# Mutating a minibinder against a Rhizobium/Agrobacterium group toxin

The target is a toxin from the Rhizobium/Agrobacterium group.

Target sequence: MNFWKKCIANMSGEAKGYKLAPRARRDLAEIWRYTFETWSLAQADAYYGDIISTVQAIASGRKRGKPIDQIHQGYLTCSCGSHWIVYRQRGAQVVIIRILHQRMNLSRHL

Starting binder: MSEDEKEFEELKERMERLAEILLTLGGGDSPPERQMEKAAREMEEVVERSGDKKLAKKFFEFAEGFREFMKAARKYVKELEKEE

The predicted pose of the binder on its target:
Amino acid sequence: MNFWKKCIANMSGEAKGYKLAPRARRDLAEIWRYTFETWSLAQADAYYGDIISTVQAIASGRKRGKPIDQIHQGYLTCSCGSHWIVYRQRGAQVVIIRILHQRMNLSRHL
Amino acid sequence: MSEDEKEFEELKERMERLAEILLTLGGGDSPPERQMEKAAREMEEVVERSGDKKLAKKFFEFAEGFREFMKAARKYVKELEKEE
Repeated sequence: MNFWKKCIANMSGEAKGYKLAPRARRDLAEIWRYTFETWSLAQADAYYGDIISTVQAIASGRKRGKPIDQIHQGYLTCSCGSHWIVYRQRGAQVVIIRILHQRMNLSRHL
Repeated sequence: MSEDEKEFEELKERMERLAEILLTLGGGDSPPERQMEKAAREMEEVVERSGDKKLAKKFFEFAEGFREFMKAARKYVKELEKEE
């Protein structure tokens, strides 16, 4: 099966162990665009890959973030590069809530 | 591997990485989509100046798949945006 057919088949929504909430998806898009505009396409792709790898590690149980219940009950954070990946566990699925720059105030943005 | 073949493969890999990013990020006429279209034009230029028939066949098949992917991706991205 060629690359394009594989991509099209995967659009049917196979389970990944995680889901990006709409705002997290927008956060990631903004991060990719910023990195692309500031540095390069190669760096944007690489950093995107780093974030997705971290999300996959969280979903598989290879990484566990730090609880931030004092800010939002049930949320955890895990770092990747200059960002916090904010997520929660919902049964067997991880839901990525936000992907925020580490200089941002979490209580203001959650 | 010739210089033209190296350039073609680099552009192909770039498009493949951008395809996954496009499906994750969404957003219509987005920078990933524009970069994919740019890379496809560059691949075509490499093929033309190379005169390499095997490379031309590779590009023709790749480009056909890309057009099919873009049709499906635009529909898929619209579905993702409805969740917002």

Every structure and outcome here reflects a computed view of the interface rather than a laboratory measurement.

## Variant 1: Q35K

The mutation modeled here is Q35K, and it appears to impair binding severely. Gln35, on binder helix 2, rests against target Phe36, whereas the lysine variant has no reliable placement on the target. A positive charge may be unwelcome beside a target helix that carries Arg33. The starting design remains the incumbent, the best design so far.

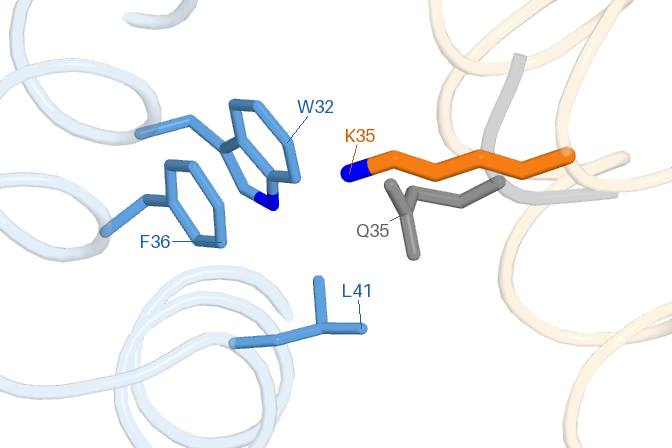
Q35K is shown with the old side chain in gray, the new one in orange, and target Trp32, Phe36 and Leu41 in blue. In every panel, a dashed line is a polar contact in that particular model; a bond that most other predictions lack is treated as absent in the text.

## Variant 2: E20R

Applied to the incumbent, E20R is predicted to be detrimental to binding. Glu20, on binder helix 1, only grazes target Phe3 and Tyr48, while arginine lies against Phe3. The added contact does not explain the loss, though the charge reversal might. Glu20 stays.

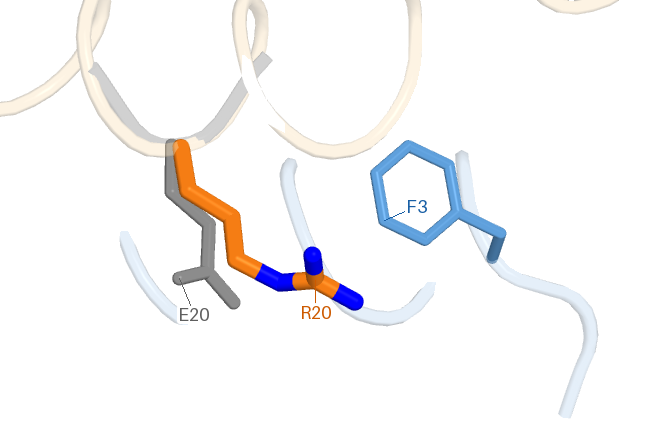
E20R is shown beside target Phe3.

## Variant 3: F69L

After F69L, the predicted affinity is much lower. Phe69, on binder helix 3, sits against target Trp4, Cys7 and Met11, and with leucine the complex becomes uncertain. Leucine is also hydrophobic, so this patch probably needs the size and flat face of the ring. Phe69 is retained.

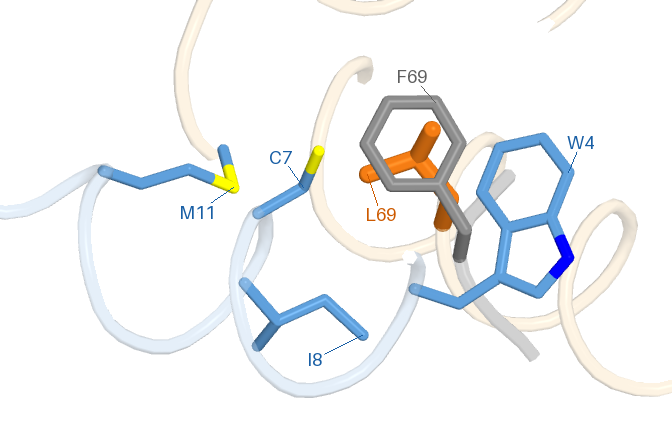
F69L is shown with target Trp4, Cys7, Ile8 and Met11.

## Variant 4: I21N

With I21N, the binder is expected to bind far less strongly. Ile21, on binder helix 1, nestles among target Trp32, Asp45 and Tyr48; asparagine yields no dependable pose. A polar amide is likely a poor substitute for branched hydrocarbon beside aromatic rings. The incumbent stands.

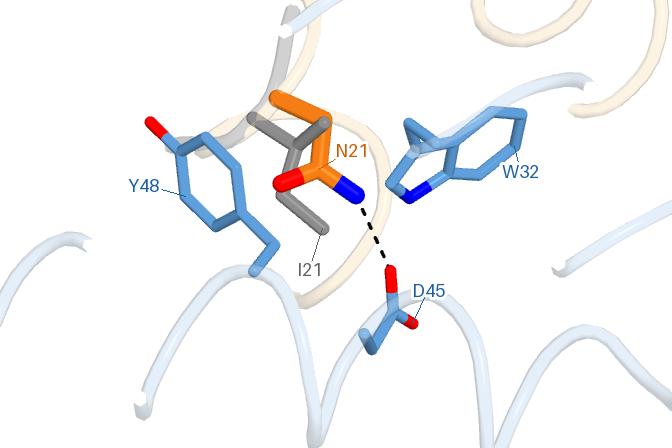
I21N is shown among target Trp32, Asp45 and Tyr48.

## Variant 5: M15W/R17H

Modeled together, M15W/R17H appear to impair binding. On binder helix 1, Met15 contacts target Trp4 and Arg17 forms a salt bridge with target Asp45. The variant cannot be placed with confidence. Crowding by tryptophan or loss of the arginine's charge could contribute, but their effects cannot be separated. Neither mutation is kept.

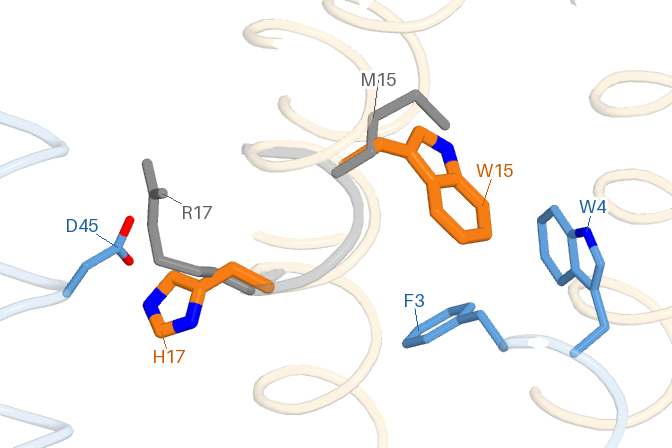
M15W/R17H is shown with target Phe3, Trp4 and Asp45.

## Variant 6: E68V

Applied to the incumbent, E68V is predicted to be roughly neutral for binding. Glutamate and valine at this position on binder helix 3 both merely brush target Ile8. A hydrophobic side chain presumably gains little when it buries so little surface. Glu68 stays.

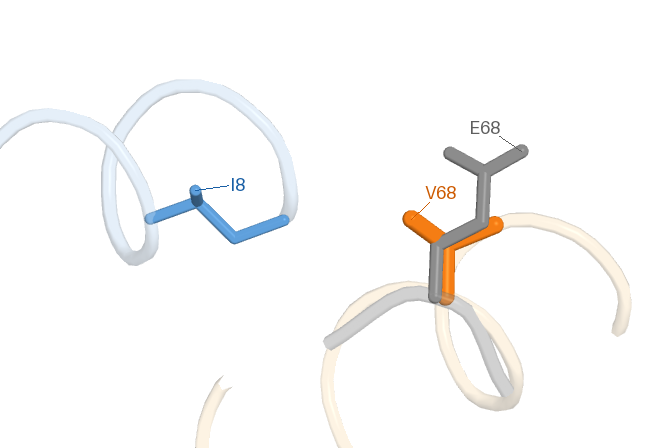
E68V is shown near target Ile8.

## Variant 7: E20V/Q35W

After E20V/Q35W, the computed affinity is much lower. Binder Glu20 skims target Phe3 and Tyr48, and binder Gln35 meets target Phe36, but no trustworthy pose emerges once both are replaced. Valine is a poorer helix former than glutamate, and tryptophan may be too bulky; either could be responsible. Both are discarded.

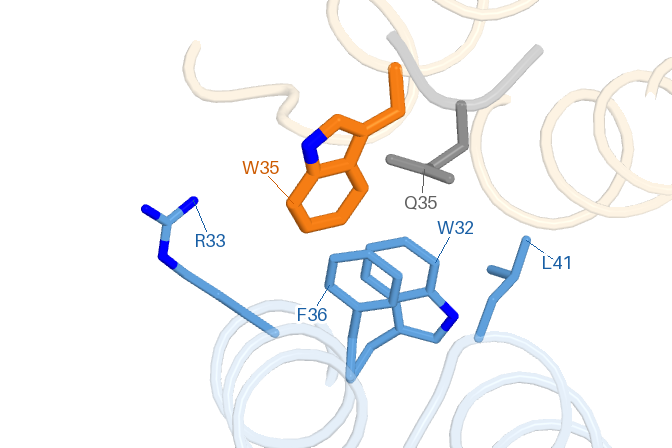
Q35W is shown with target Trp32, Arg33, Phe36 and Leu41.

## Variant 8: P31G

With P31G, the binder is expected to bind more strongly. Pro31, near the start of binder helix 2, presses against target Trp32, Arg33 and Phe36, while glycine keeps only a faint contact with Trp32. The contacts alone do not explain the gain. Removing a rigid ring may let the neighboring turn settle more comfortably. This variant becomes the incumbent.

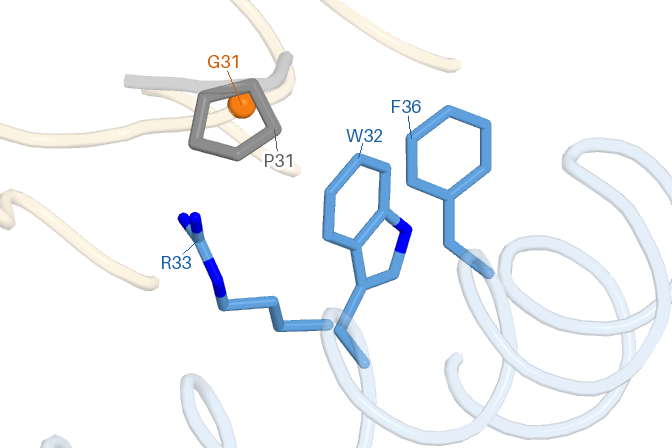
P31G is shown with target Trp32, Arg33 and Phe36.

## Variant 9: G28Q

The mutation modeled here is G28Q, and it appears to enhance binding. Gly28, at the end of binder helix 1, has no persistent partner, whereas glutamine reaches target Arg25. Binder Asp29 also gains a salt bridge with target Arg33, while binder Leu25 loses contact with target Tyr48. A longer polar side chain plausibly suits this charged edge and steadies the helix. G28Q is carried forward.

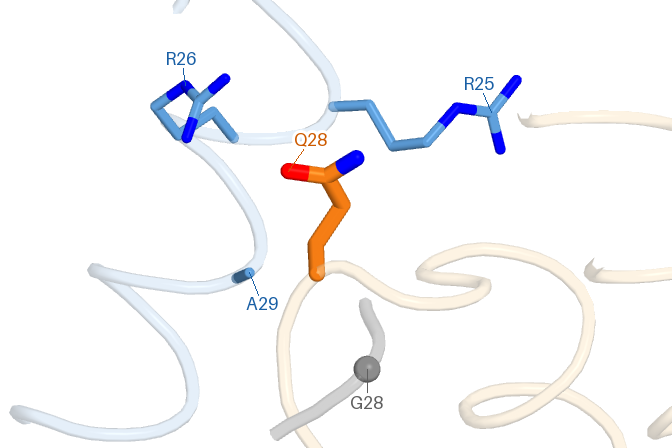
G28Q is shown with target Arg25, Arg26 and Ala29, with the old binder overlaid on the new pose.

## Variant 10: R14L

Applied to the incumbent, R14L is predicted to be highly detrimental to binding. Arginine and leucine at this site on binder helix 1 both contact target Leu41, but binder Ile21 loses its contact with target Asp45. That modest change hardly explains so large a loss. Arginine's length or charge may help position the helix. Arg14 stays.

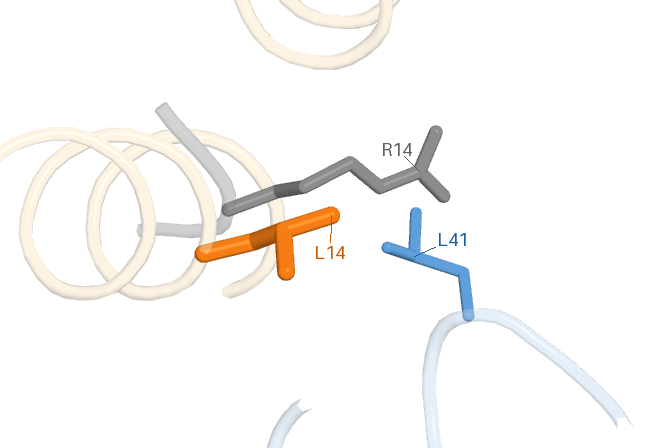
R14L is shown beside target Leu41.

## Variant 11: Q35E

After Q35E, the predicted affinity is higher. In the incumbent, binder Gln35 lies against target Phe36 and Leu41, and the similarly shaped glutamate does the same. Given the loss with lysine, charge is the likely difference, perhaps through longer-range attraction to target Arg33, although no new salt bridge appears. Q35E joins the incumbent.

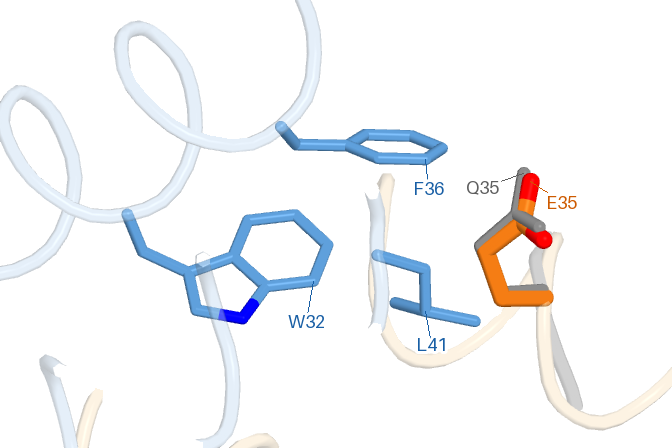
Q35E is shown with target Trp32, Phe36 and Leu41.

## Variant 12: L25I/S30K/F62H

With L25I/S30K/F62H, the binder is expected to bind more strongly. On binder helix 1, Ile25 keeps leucine's contacts with target Leu28 and Ala29 and also reaches Trp32. On helix 2, Lys30 gives up serine's glancing contact with target Arg33. On helix 3, His62 preserves phenylalanine's packing and backbone hydrogen bond with target Trp4, and adds another hydrogen bond to it.

Binder Thr24 loses a backbone hydrogen bond to target Arg25. The new packing and polar contact may outweigh that loss, but no single mutation can be credited. All three are carried forward.

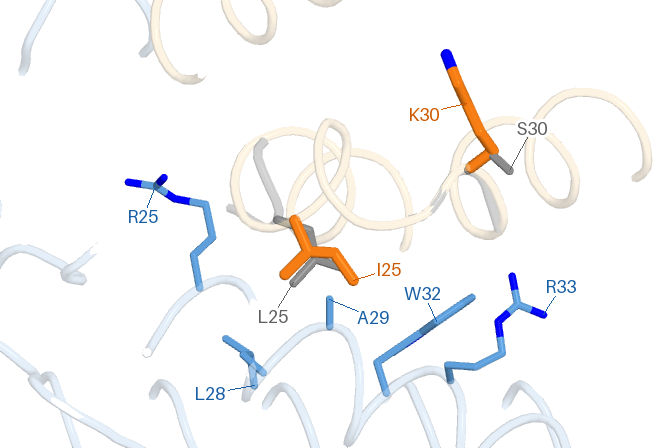
L25I/S30K is shown with target Arg25, Leu28, Ala29, Trp32 and Arg33.

## Variant 13: L23K/E35K/E84D

Modeled together, L23K/E35K/E84D appear to impair binding severely. On binder helix 1, Leu23 contacts target Met11; lysine keeps that contact, leans on target Cys7 and hydrogen bonds to its backbone. Binder Lys35 retains target Phe36 but loses Leu41. At the binder's tail, Asp84 preserves the contact with target Pro22 and the salt bridge with Arg25, and elsewhere binder Phe69 gains target Ile8.

The added contacts may not repay the cost of putting a charge beside hydrophobic residues. Lysine at position 35 is also suspect, given Q35K, but nothing is isolated here. The incumbent stands.

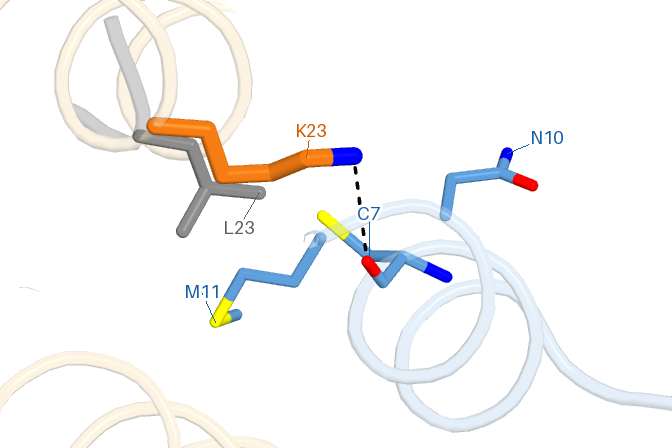
L23K is shown with target Cys7, Asn10 and Met11.

## Variant 14: I21M

Applied to the incumbent, I21M is predicted to be detrimental to binding. Methionine touches the same target residues as isoleucine: Trp32, Asp45 and Tyr48. Binder Glu20 gains contact with target Phe3, while binder Met36 loses target Trp4. Together with I21N, this suggests that the site prefers a compact, branched hydrophobe. Ile21 stays.

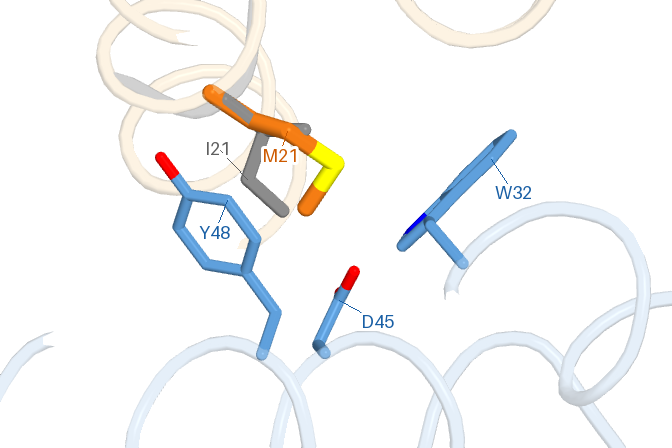
I21M is shown among target Trp32, Asp45 and Tyr48.

## Variant 15: R14F/F69Y

After R14F/F69Y, the computed affinity is much lower. Binder position 14 still meets target Leu41, and position 69 still meets target Trp4, Cys7 and Met11. Binder Glu83 gains a salt bridge with target Lys19, but binder Met36 loses target Trp4. Removing the arginine may be costly, as in R14L, or tyrosine's hydroxyl may sit badly in a nonpolar patch. Neither mutation is kept.

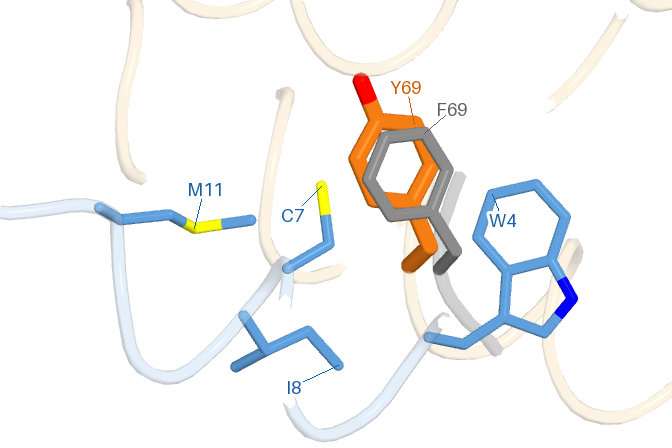
F69Y is shown with target Trp4, Cys7, Ile8 and Met11.

## Variant 16: K58L/E84Q

With K58L/E84Q, the binder is expected to bind more strongly. Position 58, on binder helix 3, has no lasting target contact before or after. Binder Gln84 loses glutamate's salt bridge with target Arg25 and now only grazes Pro22. Binder Glu81 pairs with that arginine instead, while binder Arg17 loses its bridge to target Asp45.

These contacts do not clearly explain the gain, which could come from a steadier helix or a rearranged tail. Both mutations enter the incumbent.

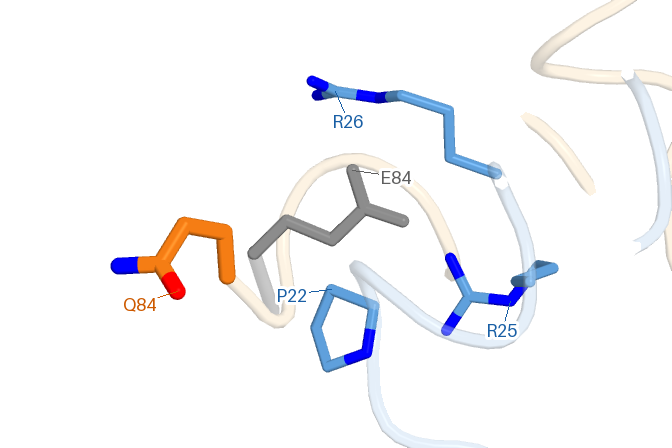
E84Q is shown with target Pro22, Arg25 and Arg26.

## Variant 17: Q28K

The mutation modeled here is Q28K, and it appears to impair binding. Binder Gln28 now rests on target Arg26 and Ala29, whereas lysine finds no stable partner, possibly because the nearby target arginines repel it. Binder Ile25, Met36 and Glu81 lose their respective contacts with target Trp32, Trp4 and Arg25, although binder Ala19 gains one with Trp4. Gln28 stays.

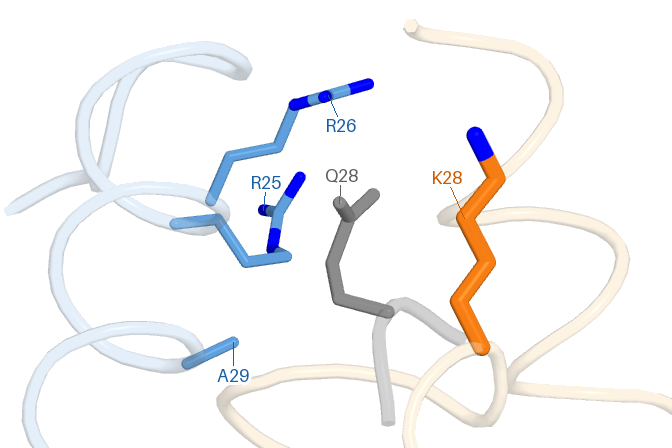
Q28K is shown with target Arg25, Arg26 and Ala29.

## The resulting design and what the target wants

The best design overall is variant 16, which carries L25I/G28Q/S30K/P31G/Q35E/K58L/F62H/E84Q. Its interface is confidently modeled, and it is predicted to bind far better than the starting design.

Final binder: MSEDEKEFEELKERMERLAEILLTIGGQDKGPEREMEKAAREMEEVVERSGDKKLAKLFFEHAEGFREFMKAARKYVKELEKEQ

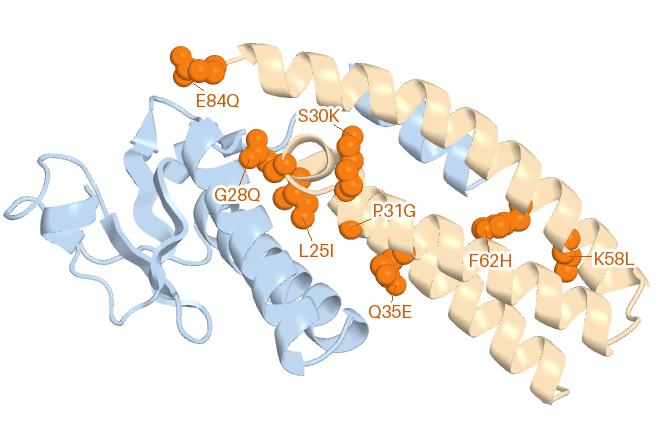
The final complex is shown with the target in pale blue, the binder in pale orange, and side chains that differ from the start as orange spheres.

The predictions favor closely fitted hydrophobic side chains on two target patches. Around target Trp4, Cys7 and Met11, they favor phenylalanine at binder position 69, supported by Met15, Leu23, Met36, Phe66 and a hydrogen-bonding His62. Around target Trp32 and Tyr48, they favor isoleucine at binder position 21, accompanied by Thr24 and Ile25. His62 and Ile25 arrive in the same variant, so their individual value is unknown.

At the edges, the predictions favor a binder with arginine at 14, neutral glutamine at 28, glycine over proline at 31 and glutamate at 35. Binder Asp29 and Glu81 supply acidic partners for target Arg33 and Arg25.

The predictions disfavor lysine at binder positions 28 and 35, arginine at 20, leucine at 14 or 69, and asparagine or methionine at 21. On this target, they reward suitable shape and charge more consistently than added contact.